# DUF3284 domain-containing protein (*Ignavigranum ruoffiae*): minibinder design notes

Target: MKITKTYSTTAEAYFDSILTSLRADYKRSTGKHLETNQQLTGLKYITSFGNKGTQQAEVEIVELIENQRYRAIISSNRGKQIITYDIDSLSPNQIRVNYEEIVEQTDFFTKWNYKLLSILFRKSLQKKMEAQLDFIFNKI

Starting binder: MTIMELLIAFMEAFDNGDTEGAKEAARQISENGTLRQLELLYMFMDDNFPQYSEIVDTLEELVEEKRRRQ

In silico complex, binder last:
């Protein structure tokens, strides 16, 4: 599922805000700080999710292209999610953010029925993703 | 009502902020659907909308009850 939004900011500022969110989640999840100059591509850590915060997932940073792309894989006993941010500079102070979530399931029944639910809940999922992108912008 | 009609009723109640309507639709999905279908709805809602605690907790309780009856 994909969404696109424009923001009055620079690609650098938006990308740095994404990384700030990553560093905050890493600290919350592990109790440790990422070093300022630490290589983040290939980083793996365990985070918590779900209504009660009791579900665990592994986050892996699989692609970072400075000021342009952030891609992570989130893996749990419920499946795999691939998230991608792509940032296009439209002008000196205007960007377009393309955000994609891909959900991968190993079980055929689960895969098709989860996809059906995603279509049925398309509007609510889009609102959730827009709020995520807006939060990143608002933290700049 | 069919399971699809009940899923649509659940989605509409959820989108409109009608928490009690969503919980009632969830109960009917439990009564009229399979355990697998109810588990998938619970998983989907817990994955994507975990902040909606009344609805997600209701789905979890229904799953646990339906598992015991199986």
């Amino acid at each position: 599922m994909k969404i696109t939004k424009t923001y009055s900011t620079t690609a650098e500022a938006y990308f740095d805000s994404i990384l700030t969110s990553l560093r905050a989640d890493y600290k919350r999840s592990t109790g440790k700080h990422l070093e300022t100059n630490q290589q983040l591509t290939g980083l793996k850590y365990i985070t918590s999710f779900g209504n009660k915060g009791t579900q665990q997932a592994e986050v892996e940073i699989v692609e970072l292209i400075e000021n342009q792309r952030y891609r992570a894989i989130i893996s749990s006993n419920r499946g795999k999610q691939i998230i991608t941010y792509d940032i296009d500079s439209l002008s000196p102070n205007q960007i377009r953010v393309n955000y994609e979530e891909i959900v991968e399931q190993t079980d055929f029944f689960t895969k098709w029925n989860y996809k059906l639910l995603s279509i049925l809940f398309r509007k609510s999922l889009q609102k959730k993703m827009e709020a995520q992108l807006d939060f990143i912008f608002n933290k700049i | 009502m069919t399971i699809m009609e009940l899923l649509i009723a659940f989605m509409e109640a959820f989108d409109n902020g009608d928490t009690e309507g969503a919980k009632e639709a969830a109960r009917q999905i439990s009564e009229n659907g399979t355990l697998r279908q109810l588990e998938l709805l619970y998983m989907f809602m817990d994955d994507n909308f975990p902040q909606y605690s009344e609805i997600v907790d209701t789905l979890e309780e229904l799953v646990e009850e339906k598992r015991r009856r199986q």

Every structure and every binding outcome on this page was computed by a model, not measured, so real experiments could disagree.

## L7D

The first round changed one residue in the binder's first helix. L7 made only light contact with two leucines on a target helix, L117 and L120. The substitution replaced this greasy side chain with a shorter, negatively charged one.

Scored L7D. Predicted verdict: neutral. The template stayed as it was. D7 made the same light contact with target L117 and L120. The probable reason is that L7 contributed little here, so there was little to lose.

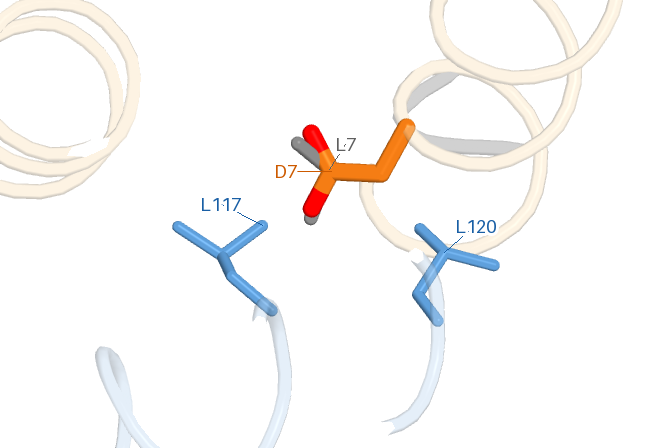
Close-up of L7D, with the old side chain in gray, the new one in orange and target residues L117 and L120 in blue. These views use one predicted model apiece and draw its polar contacts as dashes; the text follows the consensus of the predictions, so the two can differ.

## M45E with D46N

This round changed two neighbors in the binder's third helix. M45 rested against target F121. D46 did several jobs at once: it lay against target G50 and R78, formed a salt bridge with R78, and hydrogen-bonded to the backbone of target N51. M45E put a charge beside F121, while D46N kept the size of D46 but removed its charge.

If M45E and D46N are made together, binding to the target is predicted to be poorer. The pair was dropped. E45 still touched F121, and N46 kept G50 and the hydrogen bond to the N51 backbone, but both contacts with R78 were gone. Binder S53 also lost its hydrogen bond to N51. Asparagine has no charge to offer an arginine, which probably hurt, though the round cannot separate that from the effect of M45E.

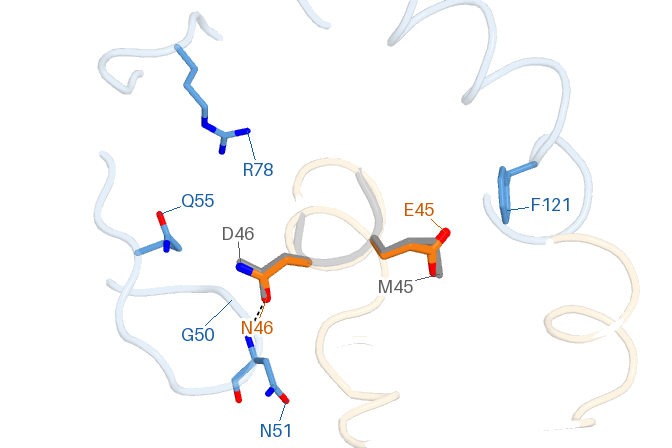
Close-up of M45E and D46N, with target residues G50, N51, Q55, R78 and F121.

## M11Q

M11, in the binder's first helix, lay against target L120 and F121. The substitution swapped it for glutamine, a side chain of similar length but polar.

If M11Q is applied to the binder, binding is predicted to go up. The substitution was carried forward, and the template now had Q11. The new side chain touched the same two target residues, L120 and F121, and no contact elsewhere changed. The contacts therefore don't explain the gain; they show only that a polar side chain could take over this place without giving up its neighbors.

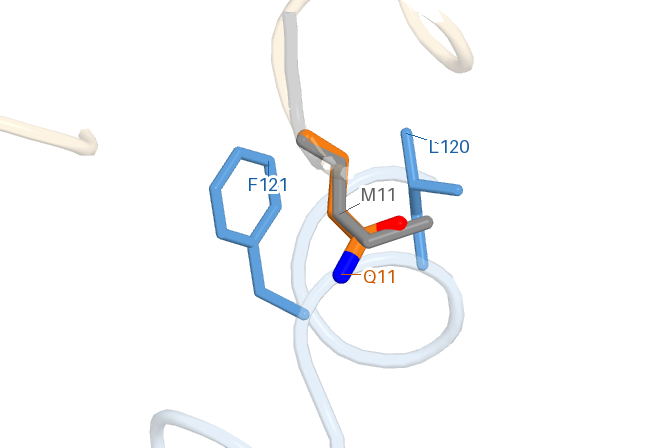
Close-up of M11Q, with target residues L120 and F121.

## F44L with M45T

Both substitutions fell in the binder's third helix. F44 had the broadest greasy contact of any binder residue, touching target Y114, L117, S118, F121 and L125. M45, next to it, rested on F121. F44L replaced an aromatic ring with a smaller branched side chain, and M45T replaced a long greasy side chain with a short, partly polar one.

Should F44L and M45T be adopted together, the target is predicted to be held much more weakly. The template kept F44 and M45. The model did not settle on a trustworthy placement for the changed binder, so no new contacts can be read for L44 or T45. Both substitutions removed greasy bulk facing F121, which may be why the complex suffered, but the round does not show which one mattered more.

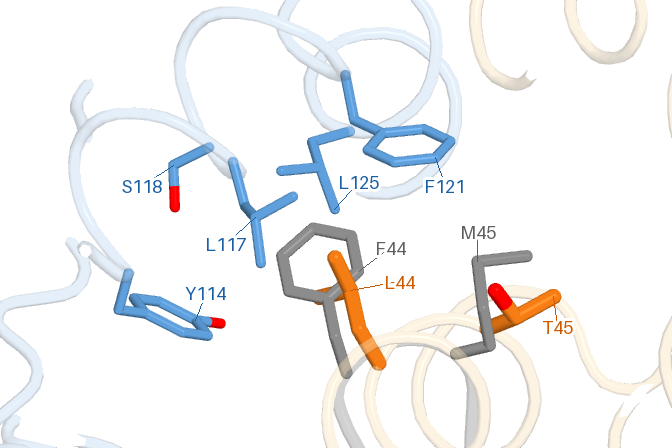
Close-up of F44L and M45T, with target residues Y114, L117, S118, F121 and L125.

## M43I

M43, also in the third helix, touched target R78 and Y114. Isoleucine is just as greasy but shorter and branched.

Scoring M43I suggests unchanged binding to the target, as far as the model can tell. The template kept M43. I43 still lay against R78 but no longer reached Y114. Since the prediction held steady, the contact with Y114 was probably not worth much at this position.

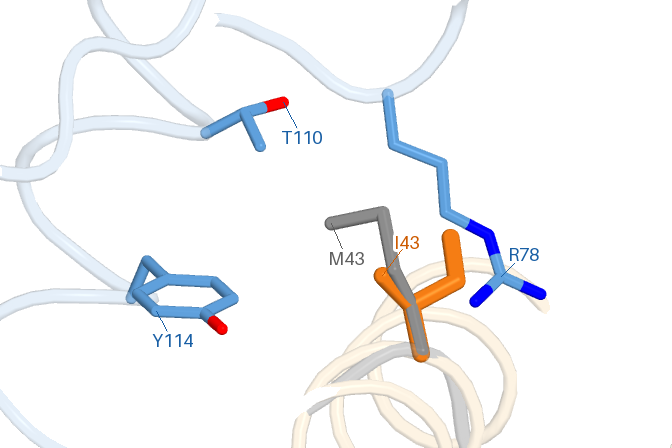
Close-up of M43I, with target residues R78, T110 and Y114.

## D46E

This round returned to D46, with its salt bridge to target R78, its hydrogen bond to the backbone of N51, and its contacts with G50 and R78. Glutamate carries the same negative charge on a side chain one carbon longer.

Scored D46E. Predicted verdict: loss. Aspartate stayed in the template. E46 kept the salt bridge, the hydrogen bond and the contact with G50, but no longer lay snugly against R78. Nearby, binder P50 lost its contact with target N51, and S53 lost its hydrogen bond to the same residue. The charge alone was evidently not enough; the extra length probably fitted less well in this tight spot.

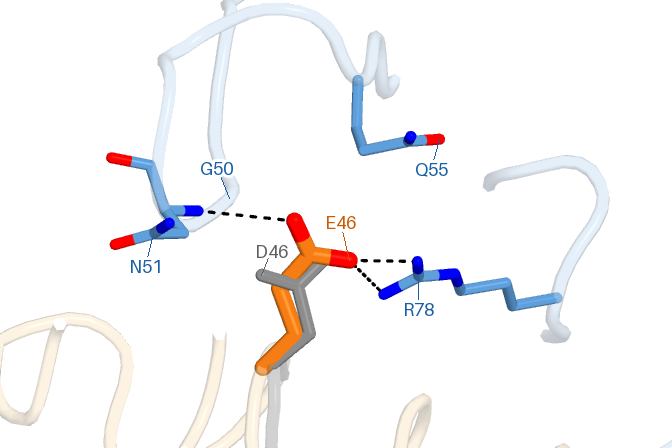
Close-up of D46E, with target residues G50, N51, Q55 and R78.

## D46H

The same position was tested again, this time with histidine, which is bulkier and lacks aspartate's negative charge. The D46 being replaced had the same contacts with target G50, N51 and R78 as before.

If D46H is made, binding to the target is predicted to be far poorer. The template again kept D46. H46 touched only target Q55, and every contact D46 had made was gone. Farther away, binder R36 gained a hydrogen bond to T110, but M4 lost L116, L40 lost L117 and M43 lost Y114. A likely reason is that histidine cannot supply the negative charge that suits R78.

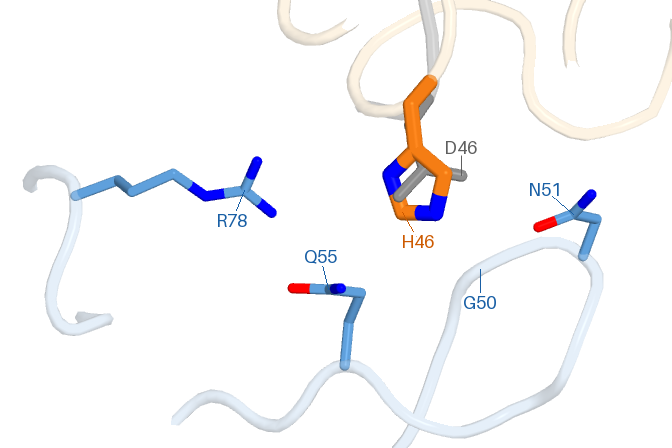
Close-up of D46H, with target residues G50, N51, Q55 and R78.

## Q11R with L40N

One substitution was in the first helix and one in the third. Q11, carried over from the earlier round, lay against target L120 and F121. L40 lay against N113 and L117. Q11R brought in a long, positively charged side chain, and L40N replaced a greasy one with a polar one.

If Q11R and L40N are applied to the binder together, binding is predicted to stay flat. Neither was kept. R11 held on to L120 and F121 and added a hydrogen bond to the backbone of L120. N40 kept N113 but lost L117, and binder M43 lost Y114. The new hydrogen bond may have offset the lost greasy contact, but with both changes made at once this remains a guess.

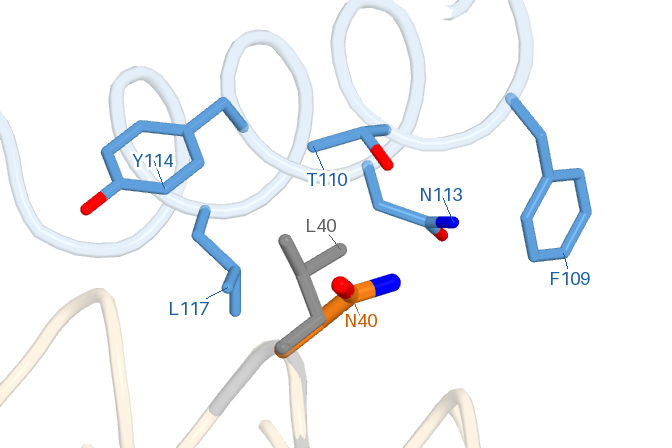
Close-up of L40N, with target residues F109, T110, N113, Y114 and L117.

## V56H

V56, in the binder's fourth helix, lay against target N51. Histidine is larger and polar, with a ring that can take part in hydrogen bonds.

Should V56H be adopted, the target is predicted to be held equally tightly. The template kept V56. H56 also lay against N51. Around it, binder D57 exchanged its hydrogen bond to N51 for a salt bridge with target K52, the backbone of binder P50 gained a hydrogen bond to N51, and L7 picked up a contact with L117. These shifts brought no predicted benefit, and the position seems to accept either side chain.

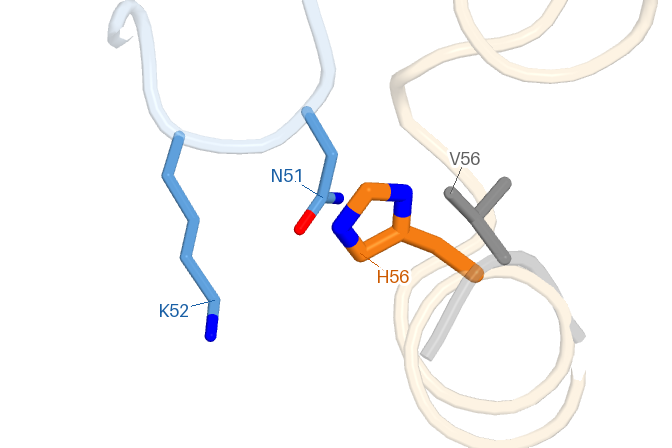
Close-up of V56H, with target residues N51 and K52.

## N32K with L40S

N32, in the binder's second helix, had no steady contact with the target. L40 still lay against target N113 and L117. N32K added a positive charge, and L40S replaced leucine with a small polar side chain.

Scoring N32K and L40S together suggests better binding to the target, by the model's estimate. Both were carried forward, so the template now had Q11, K32 and S40. S40 hydrogen-bonded to target T110 and to the backbone of W112, and also lay against W112. Binder I3 and L7 now touched W112 too, and L7 gained L117. In exchange, M4 lost L116, while M43 and D47 each lost a contact with Y114. K32 still had no steady target contact. Serine is small and can hydrogen-bond, which may have suited this loop, but the gain belongs to the pair.

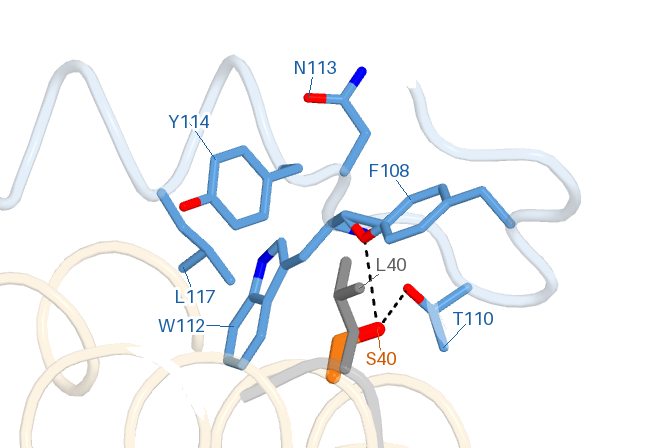
Close-up of L40S, with target residues F108, T110, W112, N113, Y114 and L117.

## R36L with L41W

Both residues were in the third helix. In the current template R36 lay against target T110, and L41 touched W112 and F121. R36L removed a positive charge, and L41W put the largest natural side chain in place of a medium-sized one.

Scored R36L with L41W. Predicted verdict: a large loss. The template kept R36 and L41. L36 moved to target F109, while W41 touched L117 and lost both W112 and F121. Binder I3 and L7 also lost W112, and L7 lost L117. M4 regained L116, S40 reached N113 and D47 hydrogen-bonded to Y114, but these did not rescue the prediction. Tryptophan was probably too bulky beside W112, though the round does not separate it from R36L.

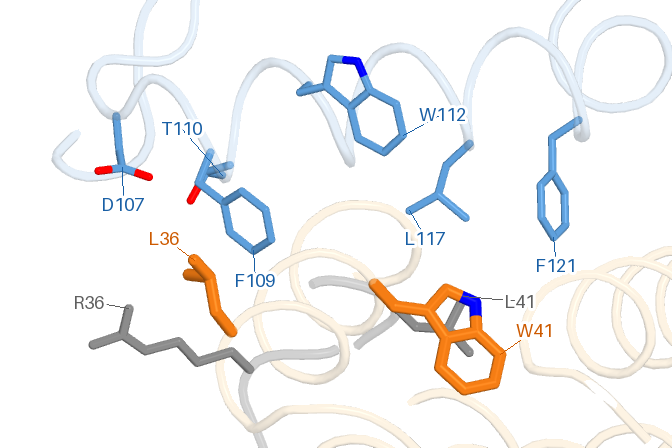
Close-up of R36L and L41W, with target residues D107, F109, T110, W112, L117 and F121.

## R36Q

R36 was then tested alone, starting from its contact with target T110. Glutamine is shorter and uncharged but still polar.

If R36Q is made, binding to the target is predicted to be comparable. The template kept R36. Q36 made only slight contact with F109 and T110. R36 had no salt bridge in this template, so losing its charge probably cost little. This makes L41W the likelier culprit in the previous round, without proving it, because leucine at 36 was never tested alone.

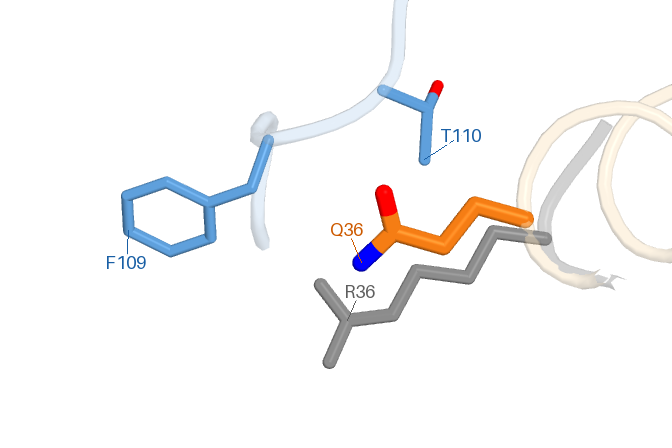
Close-up of R36Q, with target residues F109 and T110.

## I3P

I3, near the start of the binder's first helix, lay against target W112. Proline is smaller and more rigid.

If I3P is applied to the binder, binding is predicted to stay flat. The template kept I3. P3 only grazed W112. Proline is often tolerated in the first turn of a helix, which may be why the weaker contact brought no visible penalty.

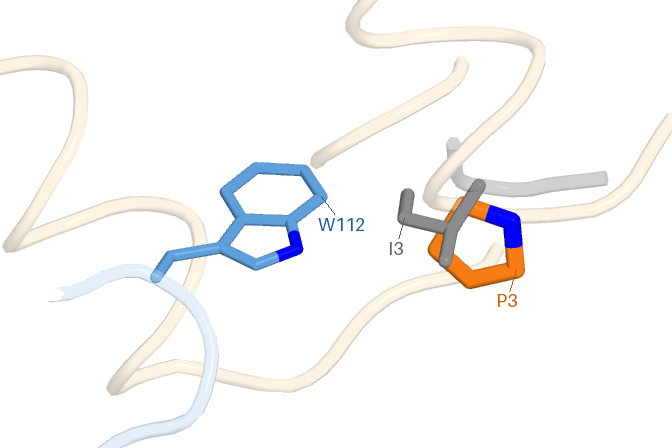
Close-up of I3P, with target residue W112.

## F44H

F44 still spanned target Y114, L117, S118, F121 and L125. Histidine keeps an aromatic ring, but a smaller and more polar one.

Should F44H be adopted, the target is predicted to be held more weakly. The template kept F44. H44 touched all the same residues except S118. Binder D47 gained a hydrogen bond to Y114, but I3 and L7 lost W112, and L7 lost L117. A polar ring is probably a poor match for such a greasy surface, even when most of the contacts survive.

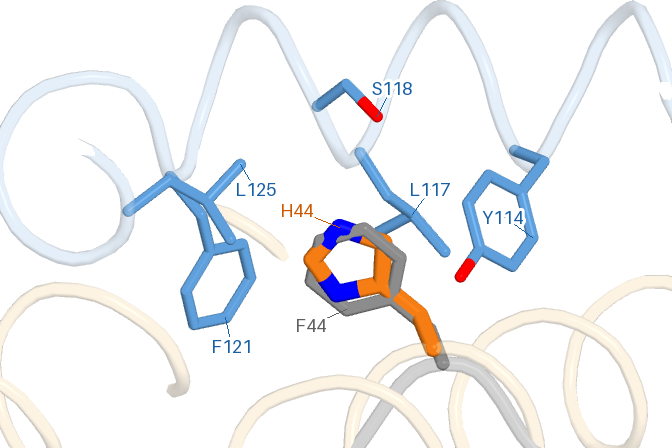
Close-up of F44H, with target residues Y114, L117, S118, F121 and L125.

## D47S

D47, beside D46 in the third helix, formed a salt bridge with target R78. Serine is smaller and uncharged but can still hydrogen-bond.

Scoring D47S suggests better binding to the target, again as a prediction. The substitution was carried forward, and S47 joined Q11, K32 and S40 in the template. S47 hydrogen-bonded to R78 in place of the salt bridge. Since D46 already paired with R78, a second negative charge may have been unnecessary; the contacts alone don't show why losing it helped.

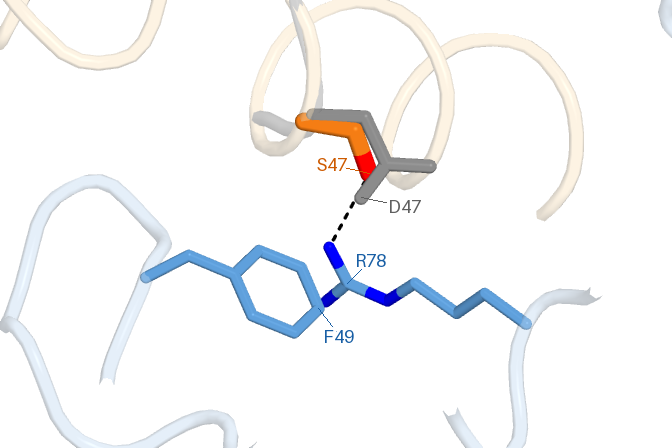
Close-up of D47S, with target residues F49 and R78.

## N48L

N48, near the end of the third helix, hydrogen-bonded to target Y114 and K128 and lay against L125. Leucine is close in size but cannot form side-chain hydrogen bonds.

Scored N48L. Predicted verdict: loss. N48 stayed. L48 kept L125 but lost both hydrogen bonds. Binder I3, M4 and L7 also lost W112, while M4 gained L116 and S40 gained a contact and a hydrogen bond with N113. The lost polar contacts with Y114 and K128 probably outweighed any greasy gain.

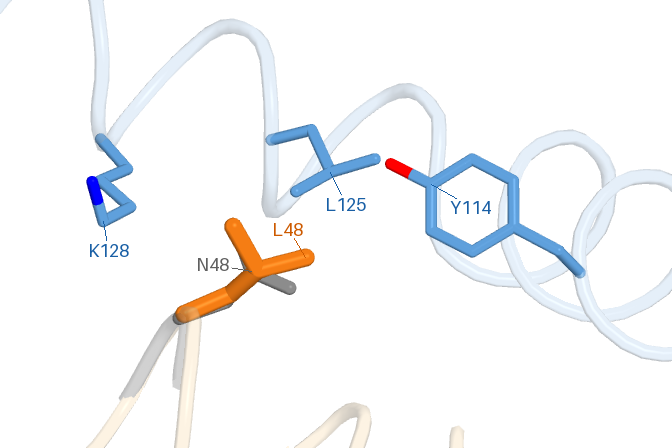
Close-up of N48L, with target residues Y114, L125 and K128.

## The final design

The best design was the template carrying M11Q, N32K, L40S and D47S. It was predicted to bind far better than the starting binder, and the model was confident of its interface.

Final binder: MTIMELLIAFQEAFDNGDTEGAKEAARQISEKGTLRQLESLYMFMDSNFPQYSEIVDTLEELVEEKRRRQ

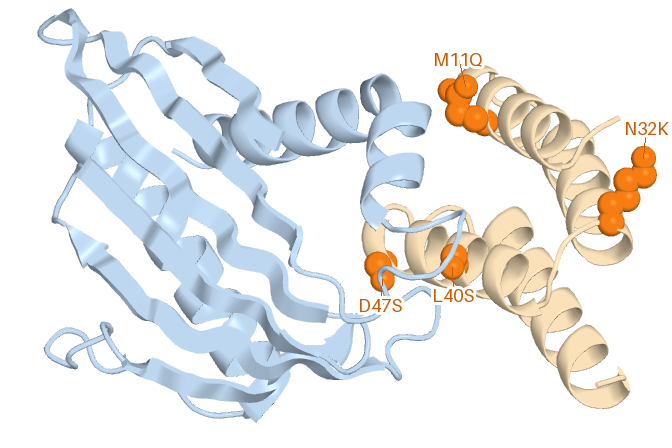
The whole final complex, with the target in pale blue, the binder in pale orange and the side chains that differ from the start as orange spheres.

## What this target wants from a binder

The predictions favor a greasy center flanked by well-placed polar groups. At the center, F44 covers target Y114, L117, S118, F121 and L125. Histidine there was predicted to be worse, and leucine fared far worse alongside M45T, so a full, nonpolar aromatic ring looks like the best choice. F10 and F14 add contacts with F121, but neither was varied.

Next to the center, target R78 and N51 favor aspartate at position 46. Glutamate and histidine each lost out there, and asparagine did too alongside M45E. Both the charge and the short reach seem to matter. One charge may be enough, because serine was preferred to aspartate at position 47. At position 48, asparagine is favored for its hydrogen bonds to Y114 and K128.

Around target W112, a small polar side chain at position 40 looks useful. Serine came with a gain alongside N32K, while asparagine with Q11R was neutral. I3, M4, L7 and L41 also gather around W112 in the final design. Tryptophan at position 41 is best avoided, with the caution that it was tested only together with R36L.

Glutamine at position 11 is favored over methionine, for reasons the contacts don't reveal. Positions 3, 36, 43 and 56 tolerated the single changes tried, as did position 7 in the starting design, before it touched W112. These offer some freedom, while the predictions advise against shrinking or polarizing F44, altering D46, or giving up the hydrogen bonds of N48.